# A nanobody against a Bacteroidales four helix bundle protein

The target is a four helix bundle protein from Bacteroidales.

Target sequence: MVAIKQGERQAEKQDERQAEKQGGKQGERQGEKKVLGDTTDWHDLYFYQKADAVYQLTFVFCQRFLPPYGDRTLDQMVQAARSGKQNIVEGIEDGKTSTEMELKLLNVARSSLQELREDYHDFLHTRGLCLWDKQHPRYDKMLTFCRSHNTFEYYAPMKEKWNAEEFCNTMITLCHLTDRMMCKYLDFLQKQFVEQGGIKERMYAARTGYRQEQDRLLATLKAENQALRAENNALKAEIEVLKQERE

Starting nanobody, numbered sequentially along the chain: DVQLVESGGGSVQAGGSLRLSCAASGKVYLILAMGWFRQAPGKEREGVAAGLRGGDNTYYADSVKGRFTVSLDNAENTVYLQMNSLKPEDTALYYCAAERLFSFDPFETDSYDYWGQGTQVTVSS

Backbone model:
């Protein structure tokens, strides 16, 4: 009992340290670039790369192991994977002007990845397949590979060779590691947001006075356009009535 | 695009010890694991010990557990095999190997693309 708990605790500490080390270095470097100059391409973020690999692999999983159409589980899993990836993209783009929005959207992405992780776990459970832990002979090799390989190209050679149990355990691990990397990045952003008093938001607010005036003008023009279209349609109808009266 | 150079083989009496080393050069970033295989005359090549690059995990064949220790120096890209309490059954040609393709089996030969030329270990009765 005690030895098992110590082993689990020690493995959890090792996993946390490895994920924190990768996520921390990535998060600090990427966050600093975004504050100093907003030319960072989200394709270079390691957690985005992992989320993209998760999305592509989930598509492969669903094709191989789920019914080909009309399957609610297939739709749910693909949607969760896509949402995870897309909310990272939107979070990074909105983060150019608002750290608060970046924090919110990245947390939505994390929720989508957690939902996907549960879908893979449910697949294992409902089919009597094993969820691996540190005592499983394949766990450590899987975890080590997933920690150090971010892009789909590293997983592509195995995507058709994995059985369902291997596939699910790899995906659960990738979802977890992506979440841990995002946590480190979000911790860095949250710290900067508090220390800088929302400087991006203040700079954006200073710029948006001109945009607010333009948005008001656009709304006015749209309303006028709708009124003119309604008047035009009324006139067309009146012309048609007048044409029928001459006949 | 990865080269492996082994050293340390030789002859020893039963109960003795030997230490093998293998240095990798070239595109070492391709390597997932480094380890040792052996082939006795008339037998198939078998996995002996392996270590994961970038981790602390090691794997051993049942026949060598407790007697052999594999270690991996990531800074030098060198794998070592300390062989203690050697038996005549350990007589074989020992190959250093490096894994490029992922496999859940640490001794899946097809995942090991890079091989040394082998070094002979002979254990006398």
């Amino acid at each position: 009992m005690v030895a098992i708990k110590q082993g689990e605790r020690q493995a959890e500490k090792q996993d946390e340290r490895q994920a924190e080390k990768q996520g921390g270095k990535q998060g600090e470097r990427q966050g600093e670039k975004k504050v100093l100059g907003d030319t960072t391409d989200w394709h270079d973020l390691y957690f985005y790369q992992k989320a993209d690999a998760v999305y592509q692999l989930t598509f492969v999983f669903c094709q191989r192991f789920l019914p080909p159409y009309g399957d609610r589980t297939l739709d749910q899993m693909v949607q969760a994977a896509r949402s995870g990836k897309q909310n990272i993209v939107e979070g990074i783009e909105d983060g150019k002007t608002s750290t608060e929005m970046e924090l919110k959207l990245l947390n939505v992405a994390r929720s989508s990845l957690q939902e996907l992780r549960e879908d893979y776990h449910d697949f294992l459970h409902t089919r009597g397949l094993c969820l691996w832990d540190k005592q499983h002979p394949r766990y450590d090799k899987m975890l080590t590979f997933c920690r150090s390989h971010n892009t789909f190209e590293y997983y592509a050679p195995m995507k058709e060779k994995w059985n369902a149990e291997e596939f699910c355990n790899t995906m659960i691990t990738l979802c977890h590691l992506t979440d841990r990397m995002m946590c480190k990045y979000l911790d860095f952003l949250q710290k900067q947001f508090v220390e800088q008093g929302g400087i991006k938001e203040r700079m954006y607010a200073a710029r948006t006075g001109y945009r607010q005036e333009q948005d008001r003008l656009l709304a006015t023009l749209k309303a006028e356009n709708q009124a003119l279209r309604a008047e035009n349609n009324a006139l067309k109808a009146e012309i048609e009535v007048l044409k029928q009266e001459r006949e | 695009d990865v080269q492996l150079v082994e050293s340390g083989g030789g002859s020893v009496q039963a109960g003795g010890s030997l230490r093998l080393s293998c240095a990798a050069s070239g595109k070492v970033y391709l390597i997932l694991a480094m380890g040792w295989f052996r082939q006795a005359p008339g037998k198939e090549r078998e996995g002996v010990a392996a270590g994961l690059r970038g981790g602390d995990n090691t794997y051993y064949a049942d026949s060598v557990k407790g007697r052999f220790t594999v270690s991996l120096d990531n800074a030098e890209n060198t794998v070592y095999l300390q062989m203690n309490s050697l038996k005549p059954e350990d007589t074989a040609l020992y190959y250093c190997a490096a894994e490029r393709l992922f496999s859940f089996d640490p001794f899946e030969t097809d995942s090991y693309d890079y091989w040394g030329q082998g070094t002979q270990v002979t254990v006398s009765s």

All structures and binding outcomes described here are computational predictions, and none has been measured.

## The CDR3 phenylalanines and the other loops

In round 1, introducing Leu52Ser and Phe104Asp into the starting binder, the initial reference, greatly decreases its predicted affinity. In the reference, Leu52 of CDR2 rests against target Lys141 and Thr144, while Phe104 of CDR3 nestles among target Trp132, Arg138, Met142, Trp162 and Glu166. The variant cannot be placed reliably on the target. Burying a carboxylate among tryptophans and beside a glutamate is probably costly, but serine also removes nonpolar surface, so either mutation could be responsible. Neither is kept.

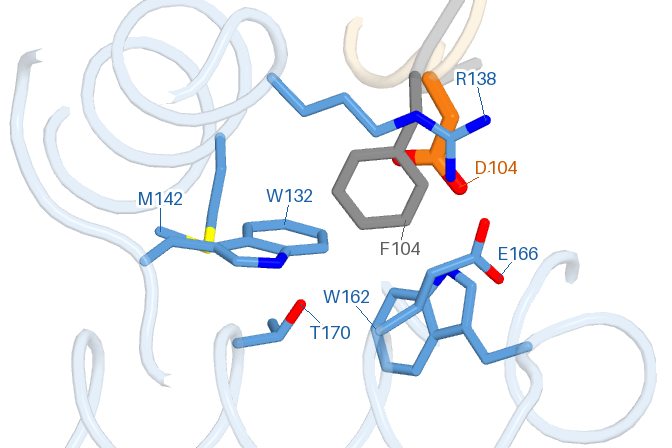
Phe104Asp is overlaid on the reference pose, with the old side chain gray, the new one orange, and target Trp132, Arg138, Met142, Trp162, Glu166 and Thr170 blue. In every panel, a dashed line is a polar contact in that particular model; the description keeps to bonds found in a majority of the models.

Round 2 pairs Tyr59Ile with Phe102Leu, which are predicted to make the nanobody bind far worse. Binder Tyr59, in CDR2, originally forms a hydrogen bond to the backbone of target Lys141, and binder Phe102 lies against target Lys141, Met142, Phe145 and Met158. An isoleucine side chain cannot make that bond, and leucine lacks the broad face of a ring. Both losses may matter, although no dependable pose emerges to separate them. The reference stands.

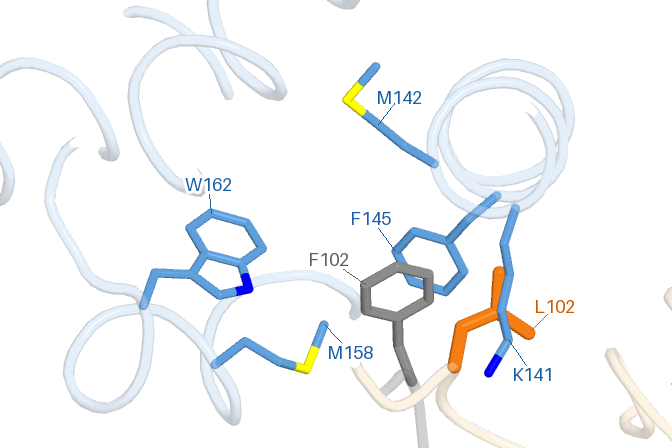
Phe102Leu is overlaid on the reference pose beside target Lys141, Met142, Phe145, Met158 and Trp162.

In round 3, the model says that Phe102Ile with Phe104Gln severely weakens the interface. The pair removes both rings from the aromatic and methionine side chains around target Met142, and the binding geometry becomes uncertain. A branched aliphatic group and a polar amide together seem a poor match for this largely hydrophobic surface, and both phenylalanines stay.

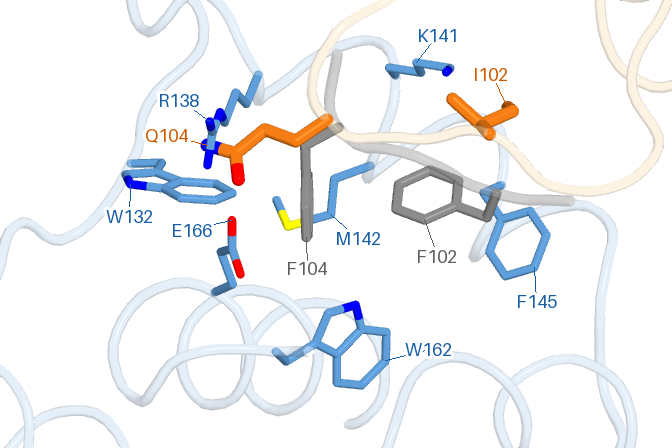
Phe102Ile and Phe104Gln are superimposed on the reference pose among target Trp132, Arg138, Lys141, Met142, Phe145, Trp162 and Glu166.

When Tyr29Phe is introduced into the reference in round 4, predicted binding is left essentially unchanged. This CDR1 position makes no persistent contact with the target as either residue, so the tyrosine hydroxyl apparently contributes little. The starting design remains the reference.

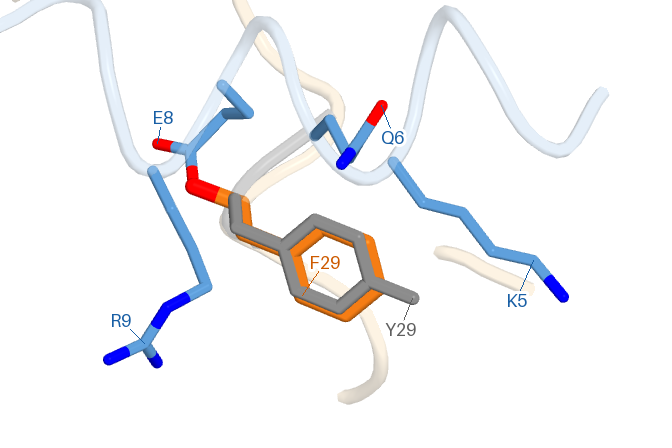
Tyr29Phe appears with target Lys5, Gln6, Glu8 and Arg9, with the earlier binder laid onto the new pose.

Introduced into the reference in round 5, Phe102Glu and Pro106Ala produce a large loss in predicted binding. Glutamate puts a charge where the ring meets target Met142, Phe145 and Met158. Binder Pro106 only grazes target Lys141, although replacing a proline can loosen a loop. Burial of the charge is a plausible cause, but the variant has no trustworthy pose and the effects cannot be disentangled. Both mutations are dropped.

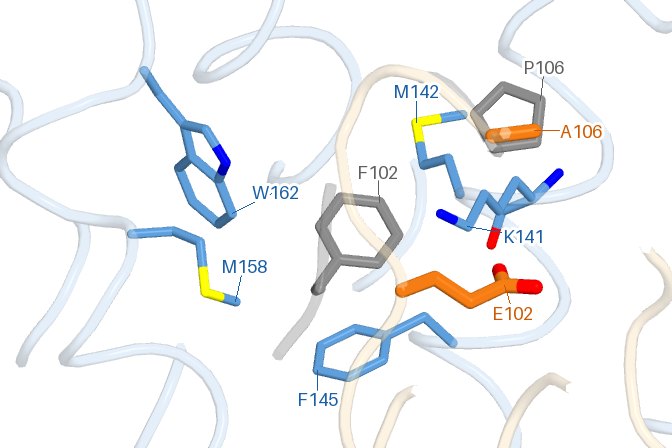
Phe102Glu and Pro106Ala are overlaid on the reference pose near target Lys141, Met142, Phe145, Met158 and Trp162.

## CDR1 and the flank of CDR3

When Leu32Phe and Pro106Thr enter the reference in round 6, predicted binding improves. In CDR1, Leu32 touches only target Phe145, whereas Phe32 also reaches Lys141, Thr144 and His149 in a shifted pose. Binder Thr106 brushes target Lys141 as lightly as proline does. The larger ring plausibly covers more of the target helix, though neither mutation is tested alone. Both pass into the new reference.

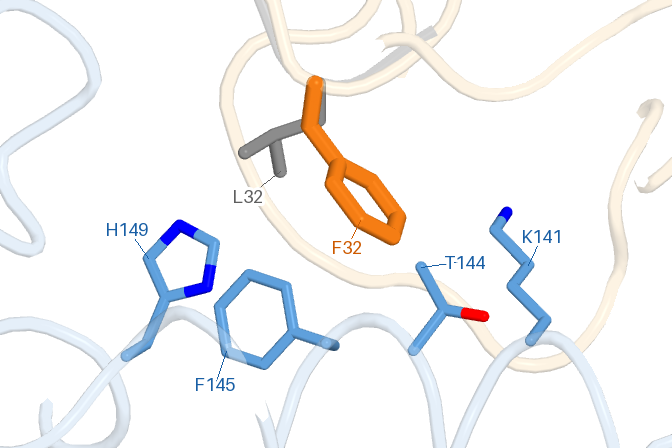
Leu32Phe is shown with target Lys141, Thr144, Phe145 and His149, with the earlier binder laid onto the new pose.

In round 7, introducing Leu30Ser into the binder increases its predicted affinity. Neither residue at this CDR1 position holds a steady contact with the target. The pose shifts, however, and binder Asp105 in CDR3 gains a salt bridge to target Arg138. The benefit therefore seems indirect, and the contacts do not reveal how serine brings it about. This variant becomes the reference.

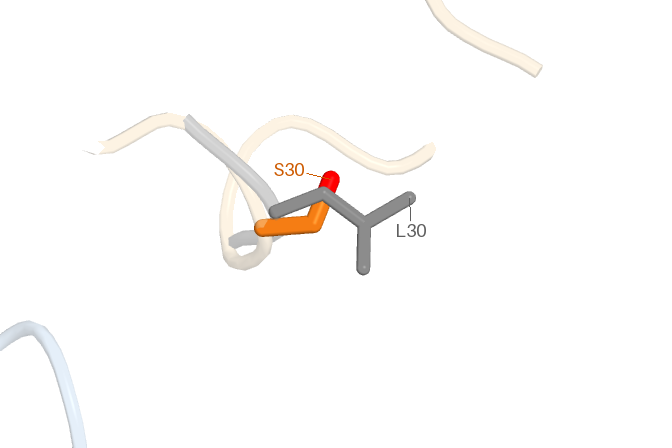
Leu30Ser is shown in the new pose, with no target residue near enough to draw.

## The salt bridges and the rim of the interface

Round 8 combines Glu99Ile and Asp105Ser, which are expected to make the nanobody bind much worse. In the reference, these CDR3 carboxylates form salt bridges, Glu99 with target Lys141 and Asp105 with target Arg138. Neither replacement carries a charge, and the model finds no convincing placement for the variant. Charge pairing along this helix probably matters, although the share of each bridge is unknown. Both acidic residues are retained.

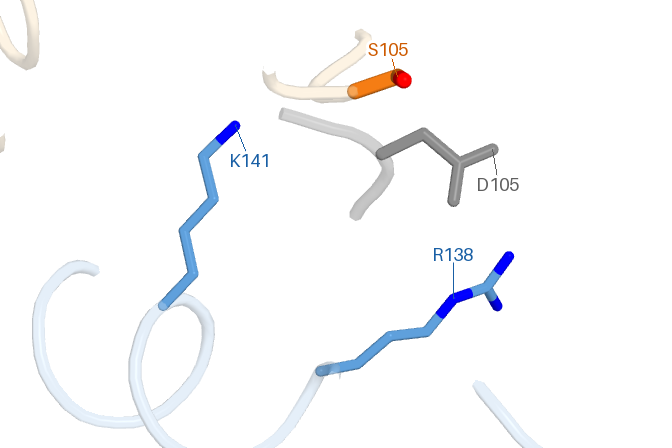
Asp105Ser is overlaid on the reference pose beside target Arg138 and Lys141.

In round 9, the model indicates that Asp56Ser weakens the interface. This CDR2 position has no lasting contact with the target before or after mutation. The binder shifts and its Leu101 gains contact with target Phe145, which does not explain the decline. An added contact evidently need not mean a better interface overall, and Asp56 stays.

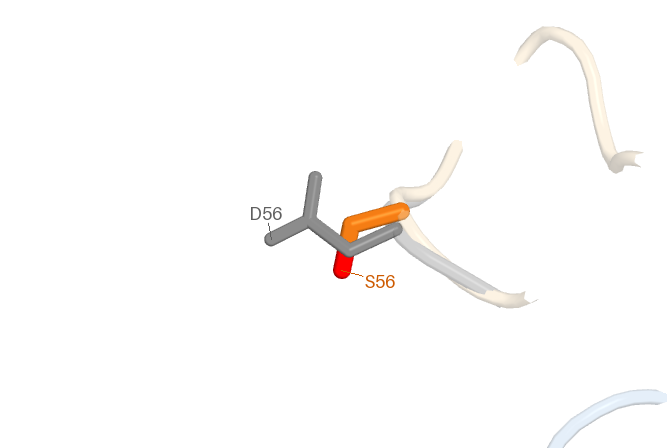
Asp56Ser is shown in the new pose, with no target residue within drawing distance.

When Thr106Leu is introduced into the reference in round 10, predicted binding is sharply weakened. Binder Thr106 only skims target Lys141, so the loss of a reliable pose is hard to attribute to that contact. Leucine may be too bulky here, or may alter the CDR3 segment that presents Phe104 and Asp105. The reference keeps threonine.

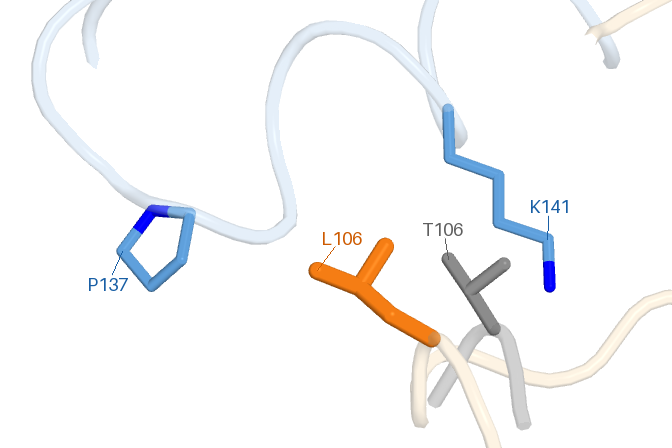
Thr106Leu is shown beside target Pro137 and Lys141.

Introduced together in round 11, Leu52Asp and Leu101Glu produce a large loss in computed binding. In the reference, binder Leu52 leans on target Lys141 and Thr144, and binder Leu101 on target Pro157. The variant's placement is uncertain, but both mutations trade nonpolar packing for carboxylates that are costly to strip of water. A nearby lysine need not favor an acid, since much of its side chain is hydrocarbon. Neither mutation is carried forward.

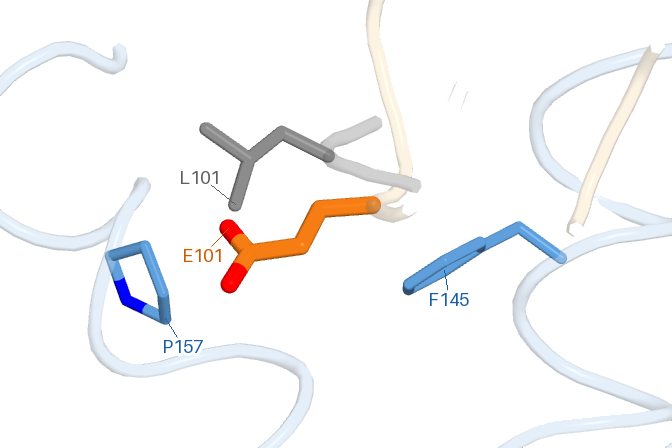
Leu101Glu is superimposed on the reference pose near target Phe145 and Pro157.

When Tyr29Met and Thr106Ser enter the reference in round 12, predicted binding declines. Binder position 29 still lacks a steady partner, and Ser106 keeps the faint touch on target Lys141. As the pose moves, binder Leu101 gains contact with target Phe145, while binder Asn57 loses its hydrogen bond to target Thr144. That lost bond may contribute, but it cannot be assigned to either mutation. The reference is unchanged.

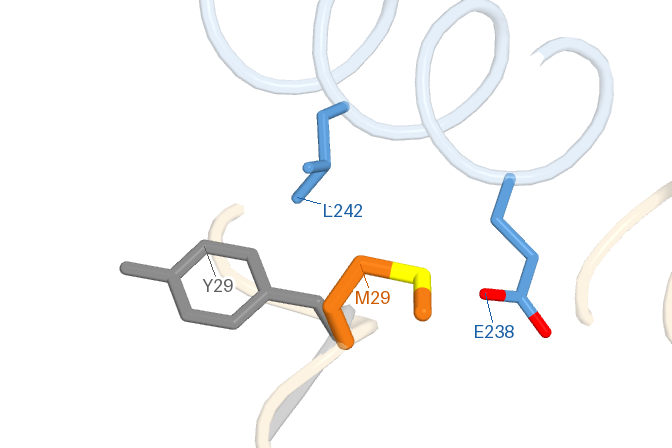
Tyr29Met appears with target Glu238 and Leu242, with the earlier binder laid onto the new pose.

## The edges of CDR1 and CDR2

In round 13, introducing Tyr29Phe and Gly55His into the binder greatly increases its predicted affinity. Phe29 makes no persistent target contact, but His55 in CDR2 settles against target Thr144, where glycine has no side chain to offer. In the shifted pose, binder Tyr59 also gains packing and a hydrogen bond with target Asp140. Because Tyr29Phe alone is neutral in round 4, histidine is the likelier source of the gain, although that comparison uses an earlier reference. Both mutations are carried forward.

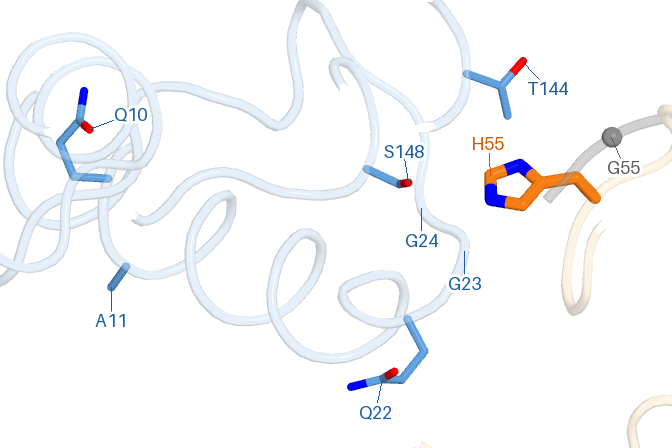
Gly55His is shown with target Thr144 and Ser148, along with Gln10, Ala11, Gln22, Gly23 and Gly24.

## CDR3 along the target helix

Round 14 tests Phe102Leu alone, which is predicted to make the nanobody bind far worse. Leucine keeps contact with target Phe145 but loses Lys141, Met142 and Met158. The pose also moves, and binder Phe32 parts from target Thr144. Hydrophobicity alone thus seems insufficient: the position appears to need the reach and flat shape of the ring, consistent with the leucine, isoleucine and glutamate variants of earlier rounds. Phe102 stays.

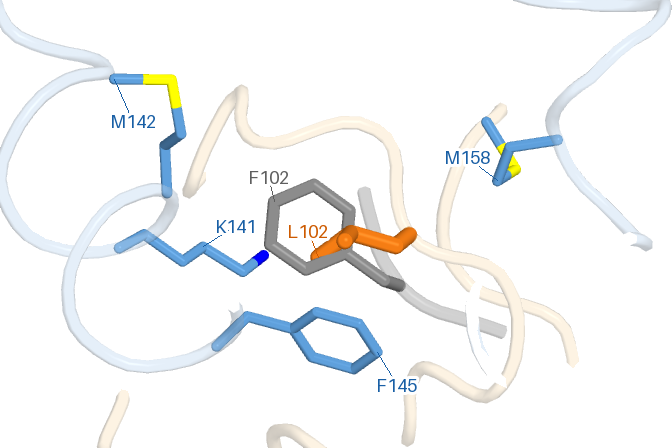
Phe102Leu is shown among target Lys141, Met142, Phe145 and Met158.

In round 15, the model says that Asp105Glu leaves the strength of the interface about the same. Binder Glu105 preserves the salt bridge to target Arg138 and adds a backbone hydrogen bond to target Lys141, without a clear net benefit. The site apparently accepts either length of acidic side chain. The reference keeps Asp105.

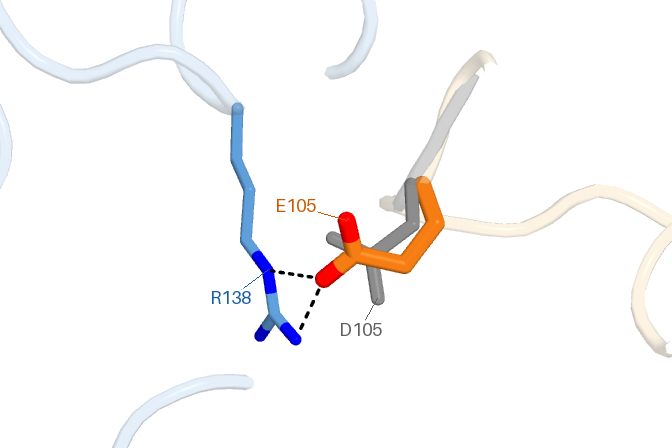
Asp105Glu is shown beside target Arg138.

## The whole binding surface

The best design is the reference from round 13, which carries Tyr29Phe, Leu30Ser, Leu32Phe, Gly55His and Pro106Thr. It is predicted to bind far better than the starting nanobody, and its interface is modelled with confidence.

Final sequence: DVQLVESGGGSVQAGGSLRLSCAASGKVFSIFAMGWFRQAPGKEREGVAAGLRGHDNTYYADSVKGRFTVSLDNAENTVYLQMNSLKPEDTALYYCAAERLFSFDTFETDSYDYWGQGTQVTVSS

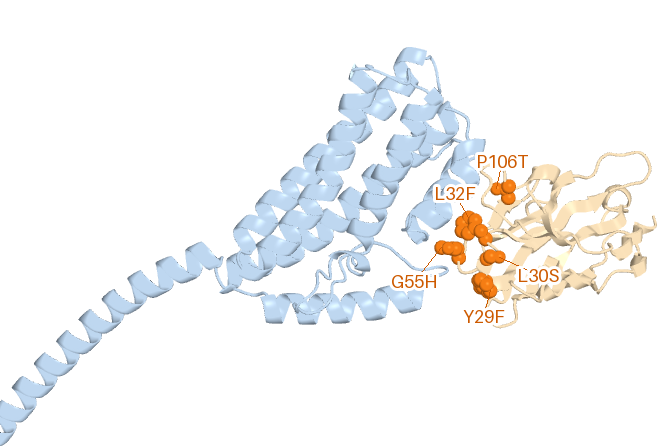
The final complex shows the target in pale blue and the binder in pale orange, with side chains that differ from the start as orange spheres.

The predictions favor an aromatic core on the binder. Phe102 spans target Lys141, Met142, Phe145 and Met158, and has the most direct support. Phe104 sits by target Trp132 and Trp162, and Phe32 reaches from Lys141 to His149, although both are tested only in paired mutations. Nonpolar Leu52 and Leu101 extend this packing.

Around the core, the favored binder has acidic residues at 99 and 105 facing target Lys141 and Arg138, with aspartate or glutamate serving at 105. In CDR2, it has histidine at 55 against target Thr144, and hydrogen bonding side chains at 57 and 59 near target Asp140. Serine at 30 and aspartate at 56 are preferred despite lacking steady contacts.

The predictions argue against aliphatic replacements for Phe102, charges in place of the nonpolar packing residues, removal of both salt bridges, and leucine in place of threonine at 106.